Researcher: The target is IbaG/YrbA, an acid stress-induced BolA-like protein from Pleionea mediterranea.

Target sequence: MAPEEIKQILEQAFDGADVAADGDGSHFKVRLVSETFDGLRPVKKQQMVYQVLNDHIKSGAIHALSIETYTPQEWEKASKLQLG

Starting design, a 94-residue minibinder: NKKLQKKKLEDEFEDVMDELWEELDEVKQLALENGDKEAAKKLVKKIKKKARKNIKRFGKKAPKLASEELEELLIQLENFRFYVDTYEDAIDNQ

A model of the two together, with the target as the first chain:
């Protein structure tokens, strides 16, 4: 499964979200910036994303997945503190 | 009373996940704002150890309660551990 496919799935599920996806075909990193995350605990934001990708994770198309979730306000600060 | 046990374990697991994500944000601040690579790496090692302990702890309890939410949280925690495994090298390369 290509990172671009994950990106497109998430963009369709999270209307208006800023989505970035990268990976090597086995391990994927995604970042979502969306107002839908406002006021949510970190674990709940993660759960929303996992729910969208659940079938691909169960099928093994996604083996390992690192997800970062932000509101736009959180991302404004976090974009200045990125490792790698 | 299994419904109550399931709810309590789910809440505890969710709290652990929140703590882990908050600690990972602190790693970024230590490494990038404070420039304290050694403190950041020490915290990464603590986060990795905490994640492994909780994978083992919740992995023993979740099957007994047959909870889809607990299984999803285990997947989240395993992915978190994988993500954090790369952090020591990322800090050294700053």
């Amino acid at each position: 499964m290509a990172p671009e496919e994950i990106k497109q799935i998430l963009e369709q599920a999270f209307d208006g979200a800023d989505v970035a996806a990268d990976g090597d075909g086995s391990h994927f990193k995604v970042r979502l910036v969306s107002e839908t995350f406002d006021g949510l605990r970190p674990v709940k934001k993660q759960q929303m994303v996992y729910q969208v990708l659940n079938d691909h994770i169960k099928s093994g198309a996604i083996h390992a997945l690192s997800i970062e979730t932000y509101t736009p306000q959180e991302w404004e600060k976090a974009s200045k503190l990125q490792l790698g | 009373n299994k419904k109550l046990q399931k709810k309590k374990l789910e809440d505890e697991f969710e709290d652990v996940m929140d703590e882990l994500w908050e600690e990972l944000d602190e790693v970024k601040q230590l490494a990038l704002e404070n420039g304290d690579k050694e403190a950041a790496k020490k915290l990464v090692k603590k986060i990795k150890k905490k994640a492994r302990k909780n994978i083992k702890r919740f992995g023993k309890k979740a099957p007994k309660l047959a909870s889809e939410e607990l299984e999803e949280l285990l997947i989240q925690l395993e992915n978190f551990r994988f993500y954090v495994d790369t952090y020591e090298d990322a800090i050294d390369n700053q």

Where does it sit on the target?

Modeller: Binder helix 1 meets target R41, P42 and V43, while helix 3 runs past the target's helical Y50 and strand residues L65, S66 and E68. Every structure and binding effect here is a computed prediction, not a measurement.

Researcher: Each step edits the best binder so far, the reference. First come D15→S in helix 1 and A90→V in helix 3. D15 forms a salt bridge with target R41, and A90 grazes target L83. Is this an improvement?

Modeller: No, a predicted regression. S15 only brushes R41, and V90 has no steady partner. Losing the charge pair is a plausible cause, though the edits cannot be separated.

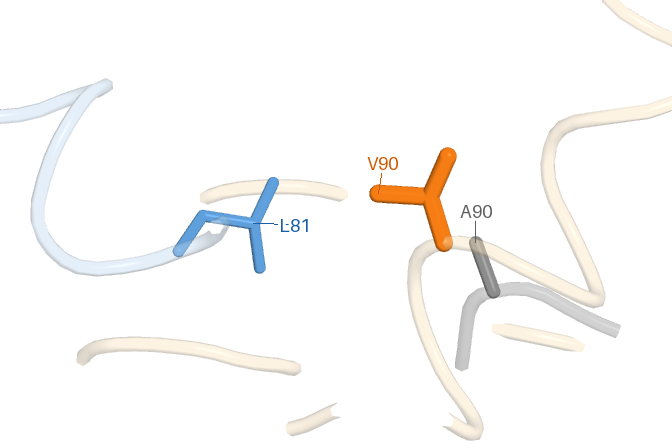
A90→V near target L81, with the old binder laid onto the new pose, the old side chain gray, the new one orange and target residues blue. These views use one predicted model apiece and draw its polar contacts as dashes; the description keeps to bonds found in a majority of the models.

Researcher: Next are E33→I in helix 1 and N79→R in helix 3. E33 rests against target L81. N79 hydrogen-bonds to target Y50 and the backbone of L65, which it also lies against. Is this a better binder?

Modeller: No, it is predicted to be far poorer, and no reliable bound arrangement emerges. A long, charged arginine may fit badly between Y50 and L65, but either edit could be responsible.

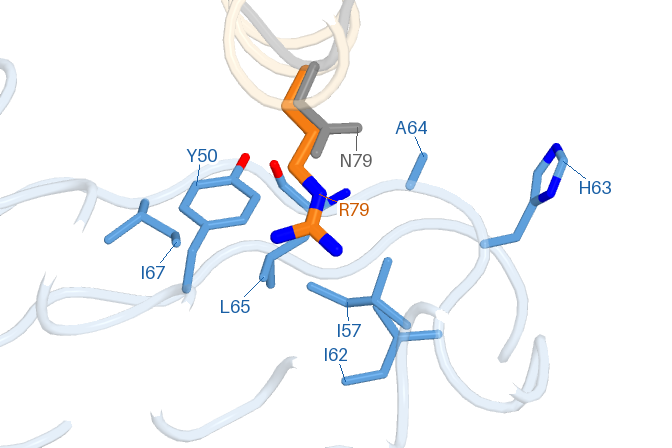
N79→R near target Y50, L65 and I67, with the variant laid onto the earlier design's pose.

Researcher: Binder Q76, in helix 3, leans on target Y50. Does Q76→H do anything to binding?

Modeller: Yes, it greatly weakens predicted binding, leaving the placement uncertain. Perhaps a rigid, polar ring cannot settle beside Y50 as a flexible side chain can.

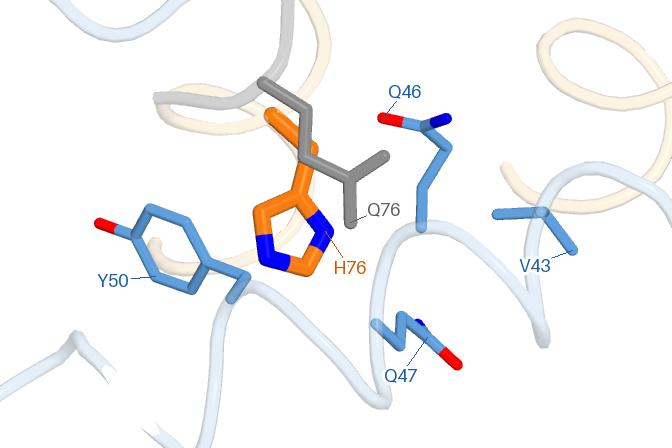
Q76→H with target V43, Q46, Q47 and Y50.

Researcher: In helix 1, E14 forms salt bridges with target R41 and K44 and touches V43, while D15 pairs with R41. Are E14→K and D15→E together an improvement?

Modeller: No, a large predicted regression, without a dependable pose. Lysine brings positive charge toward a positive patch, so repulsion is likely, although the longer acid at 15 may contribute.

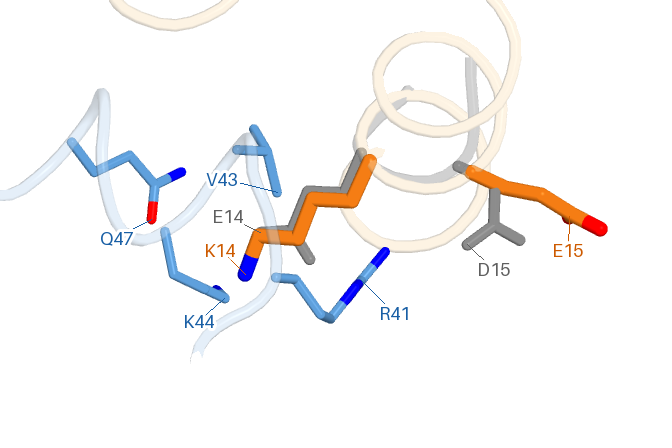
E14→K and D15→E near target R41, V43 and K44, with the variant laid onto the earlier design's pose.

Researcher: D18, also in helix 1, nestles against target R41, P42 and V43, with a salt bridge to R41 and a hydrogen bond to the V43 backbone. Does D18→E make a better binder?

Modeller: No, a much poorer one in the predictions, with no trustworthy placement. The charge is unchanged, which points to length: an extra methylene may push the carboxylate out of position for that backbone bond.

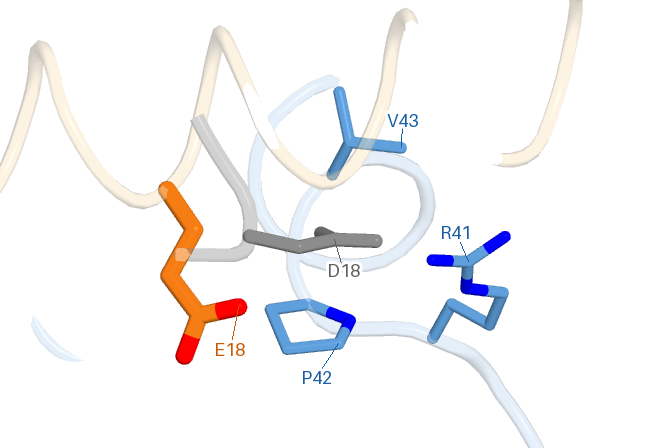
D18→E with target R41, P42 and V43.

Researcher: Does E33→Y alone, where the binder touches target L81, affect binding?

Modeller: Yes, it weakens modelled binding. Tyrosine still touches L81, and binder N79 gains some packing against target Y50. These contacts do not explain the decline.

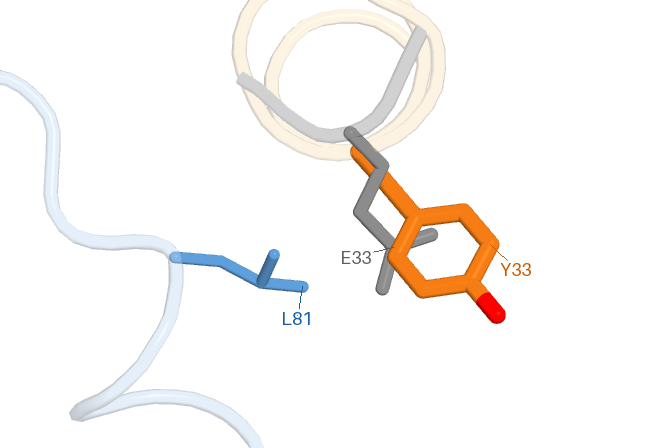
E33→Y with target L81.

Researcher: Now W21→M and N79→L. W21, in helix 1, covers target P42 and Q46, and N79 has its hydrogen bonds to target Y50 and L65. An improvement?

Modeller: No, a predicted regression. M21 keeps the same partners. L79 touches target Y50 and A64 but loses the hydrogen bonds and its hold on L65, while binder E72 gains a salt bridge to target K58. The cost could lie in those losses or in giving up tryptophan's broad surface.

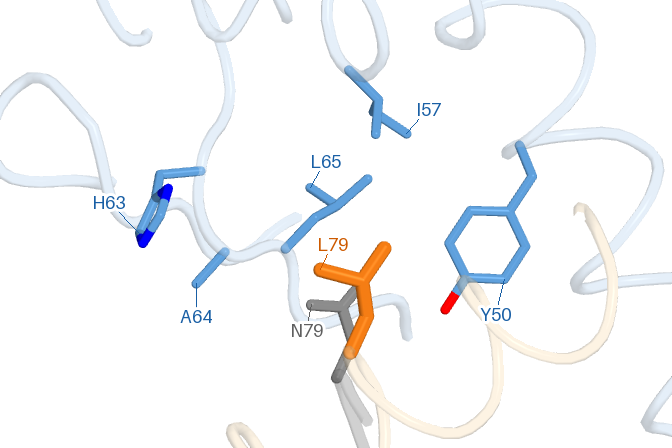
N79→L with target Y50, A64 and L65.

Researcher: Q76→L replaces the glutamine beside target Y50. Is that the better binder?

Modeller: Yes, it is predicted to be, and it becomes the reference. L76 contacts target Q46 and Q47 as well as Y50. Binder E72 gains hydrogen bonds to target Q47 and Q51, though N79 loses its bond to Y50. A nonpolar, aliphatic side chain seems to fit this helix face better than glutamine or histidine.

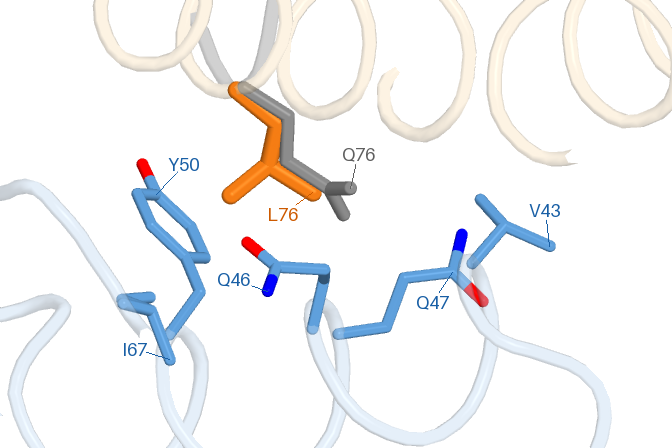
Q76→L with target Q46, Q47 and Y50.

Researcher: E22, in helix 1, has no steady target contact, and N79 still touches target L65 and bonds to its backbone. Do E22→Y and N79→M change binding?

Modeller: Yes, they strengthen it in the predictions, and both are carried forward. Y22 lies against target P42, and M79 spans target Y50, L65 and I67. Aromatic rings pair well with proline, and flexible methionine suits a hydrophobic patch, so either or both may help.

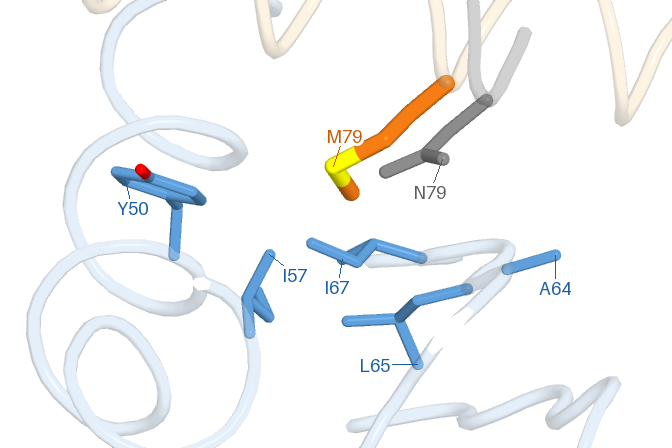
N79→M with target Y50, L65 and I67.

Researcher: Next, D18→N and Y87→V. D18 retains its contacts with target R41, P42 and V43, and Y87, in helix 3, touches target L83. Is this an improvement?

Modeller: Yes, a predicted improvement, so both join the reference. N18 still touches R41 and V43 and keeps the backbone hydrogen bond, but loses the salt bridge and P42. V87 has no steady partner. Binder E14 also loses its bridge to R41, and hydrogen bonds from binder K28 to target Y70 and binder E72 to target Q51 disappear. Such losses do not explain a gain, and neither edit can be singled out. Given the glutamate result, length seems to matter more than charge at 18.

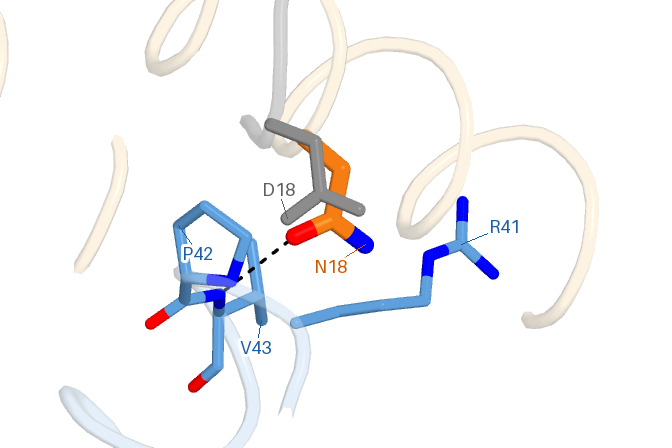
D18→N with target R41, P42 and V43.

Researcher: In helix 3, F82 sits against target H27, while Y83 lies over target S66 and E68 and hydrogen-bonds to E68. Do F82→D and Y83→N give a better binder?

Modeller: No, a far poorer one is predicted. D82 hardly reaches target A64, and N83 offers only a hydrogen bond to S66. Small polar groups probably cannot replace the surface that the rings cover.

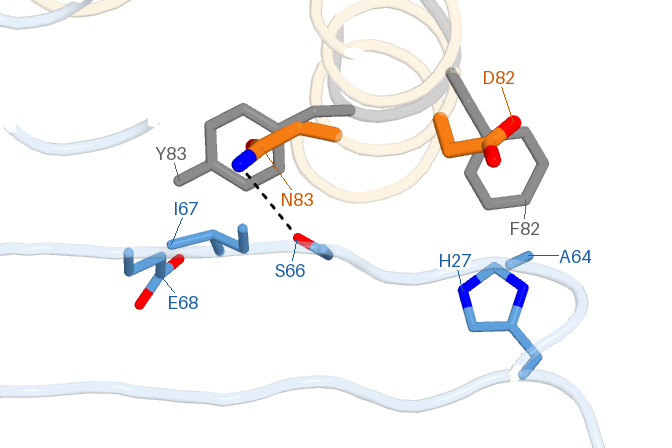
Y83→N and F82→D with target H27, A64, S66 and E68.

Researcher: In the reference, E33 forms a salt bridge with target K77 besides touching L81, and Y83 has its contacts with target S66 and E68. Do E33→S and Y83→F have any effect?

Modeller: Yes, they sharply weaken computed binding. S33 makes no lasting contact, F83 shifts to target H27 and A64, and binder M79 loses target Y50. The tyrosine hydroxyl may help hold helix 3 in register, but the missing salt bridge could matter too.

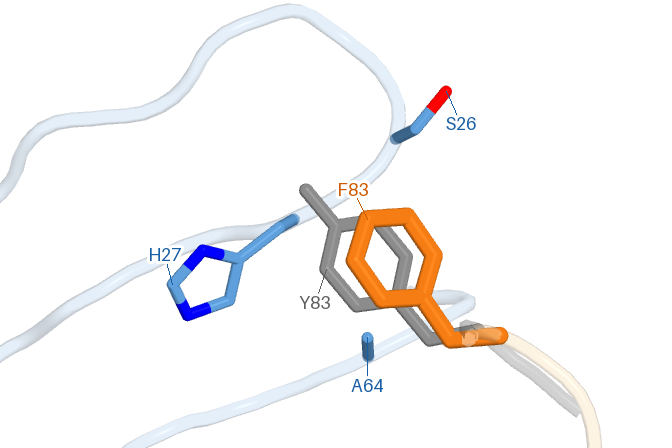
Y83→F near target S26, H27 and A64, with the old binder laid onto the new pose.

Researcher: Binder A90 now has no steady partner. Is A90→R an improvement?

Modeller: No, predicted binding is neither better nor worse, and the reference stays. R90 forms a salt bridge with target E68 and a hydrogen bond to the target L83 backbone, and binder E72 regains its bond to target Q51. However, R90 also approaches the positively charged target K29, which may cancel the benefit.

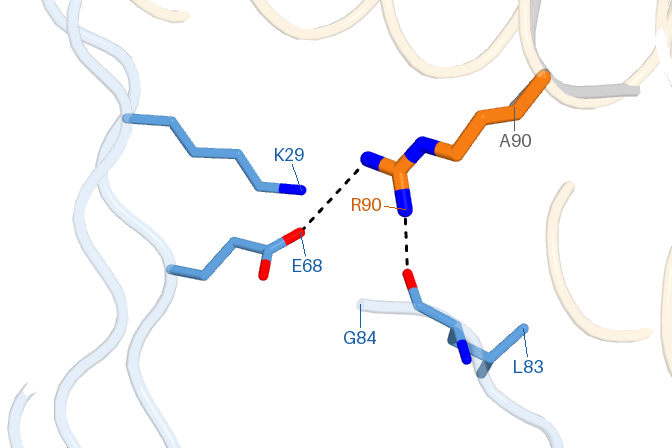
A90→R with target K29, E68, L83 and G84.

Researcher: E14 now only skims target R41, V43 and Q47, and I75, in helix 3, touches target Y50. Do E14→M and I75→M make a better binder?

Modeller: No, the designs are predicted to be on par, so neither edit is kept. M14 settles against V43, M75 still meets Y50, and the bond from binder E72 to target Q51 appears here too. E14 has little left to lose, and the swap at 75 stays hydrophobic, which may explain the tolerance.

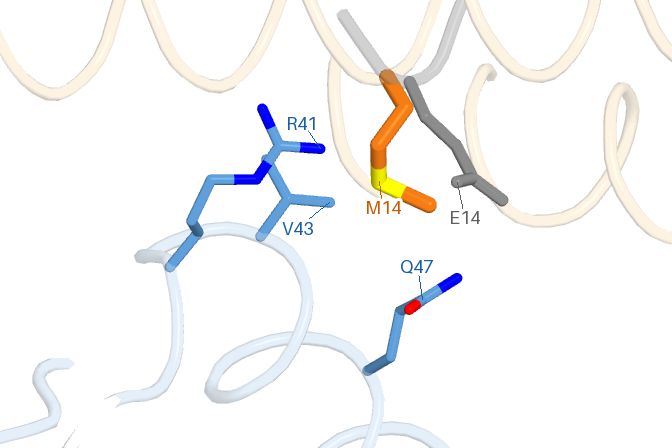
E14→M with target R41, V43 and Q47.

Researcher: M79→N restores the starting residue where methionine contacts target Y50, L65 and I67. Does that do anything?

Modeller: Yes, it greatly weakens predicted binding. N79 touches L65 and recovers the backbone hydrogen bond, but gives up Y50 and I67. This step isolates position 79, and suggests that covering the whole patch is worth more than that bond.

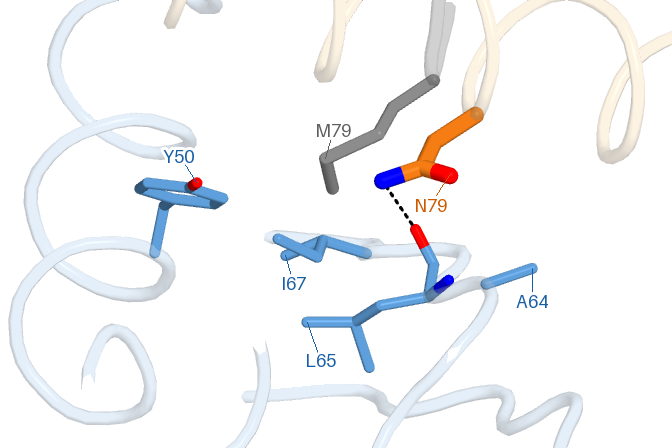
M79→N with target Y50, L65 and I67.

Researcher: And M79→Q with F82→M? M79 spans that same patch, and F82 meets target H27. Is this an improvement?

Modeller: No, a predicted regression. Q79 touches L65 and bonds to its backbone but misses Y50 and I67, while M82 trades H27 for target A64. Glutamine is about as long as methionine, so its polar tip may be the problem, though the lost ring at 82 could share the blame.

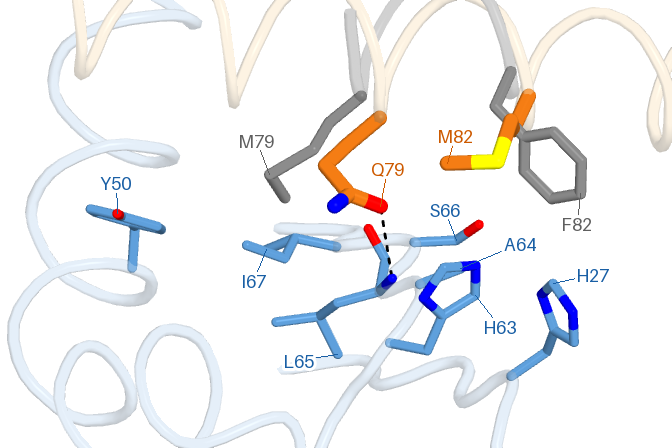
M79→Q and F82→M with target H27, Y50, L65 and I67.

Researcher: Which design comes out best overall?

Modeller: The one carrying D18→N, E22→Y, Q76→L, N79→M and Y87→V. It is predicted to bind far better than the start, with a confidently modelled interface.

Final sequence: NKKLQKKKLEDEFEDVMNELWYELDEVKQLALENGDKEAAKKLVKKIKKKARKNIKRFGKKAPKLASEELEELLILLEMFRFYVDTVEDAIDNQ

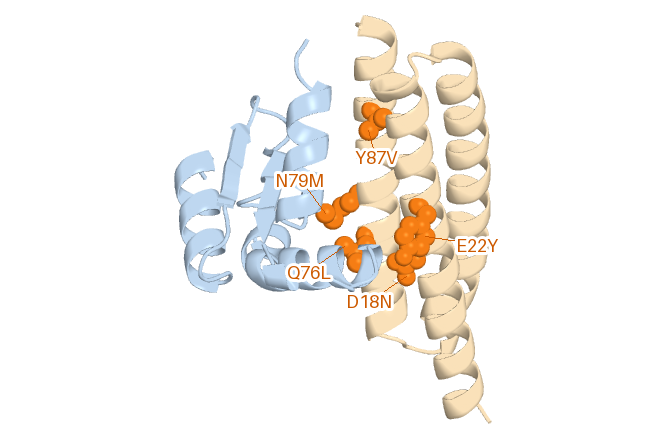
The whole final complex, with the target pale blue, the binder pale orange and side chains that differ from the start as orange spheres.

Researcher: What does this target want from a binder?

Modeller: The predictions favor hydrophobic cover around target Y50, with binder L76 and M79 best supported and I75 alongside. Methionine at 79 also reaches target L65 and I67, which leucine does not in its variant. Nearby, binder E69 and E72 hydrogen-bond to target Q47.

On less direct evidence, they favor aromatic binder residues: W21 and Y22 at target P42, F82 at target H27, and Y83 with its hydroxyl bonding to target E68. Binder position 18 suits a short side chain that can bond to the target V43 backbone, and the acids D15 and E33 are worth keeping opposite target R41 and K77.

They argue against histidine at binder position 76, polar or charged residues at 79, glutamate at 18 and tyrosine at 33. Small polar replacements at 82 and 83 also look unfavorable, as does positive charge facing target R41 and K44.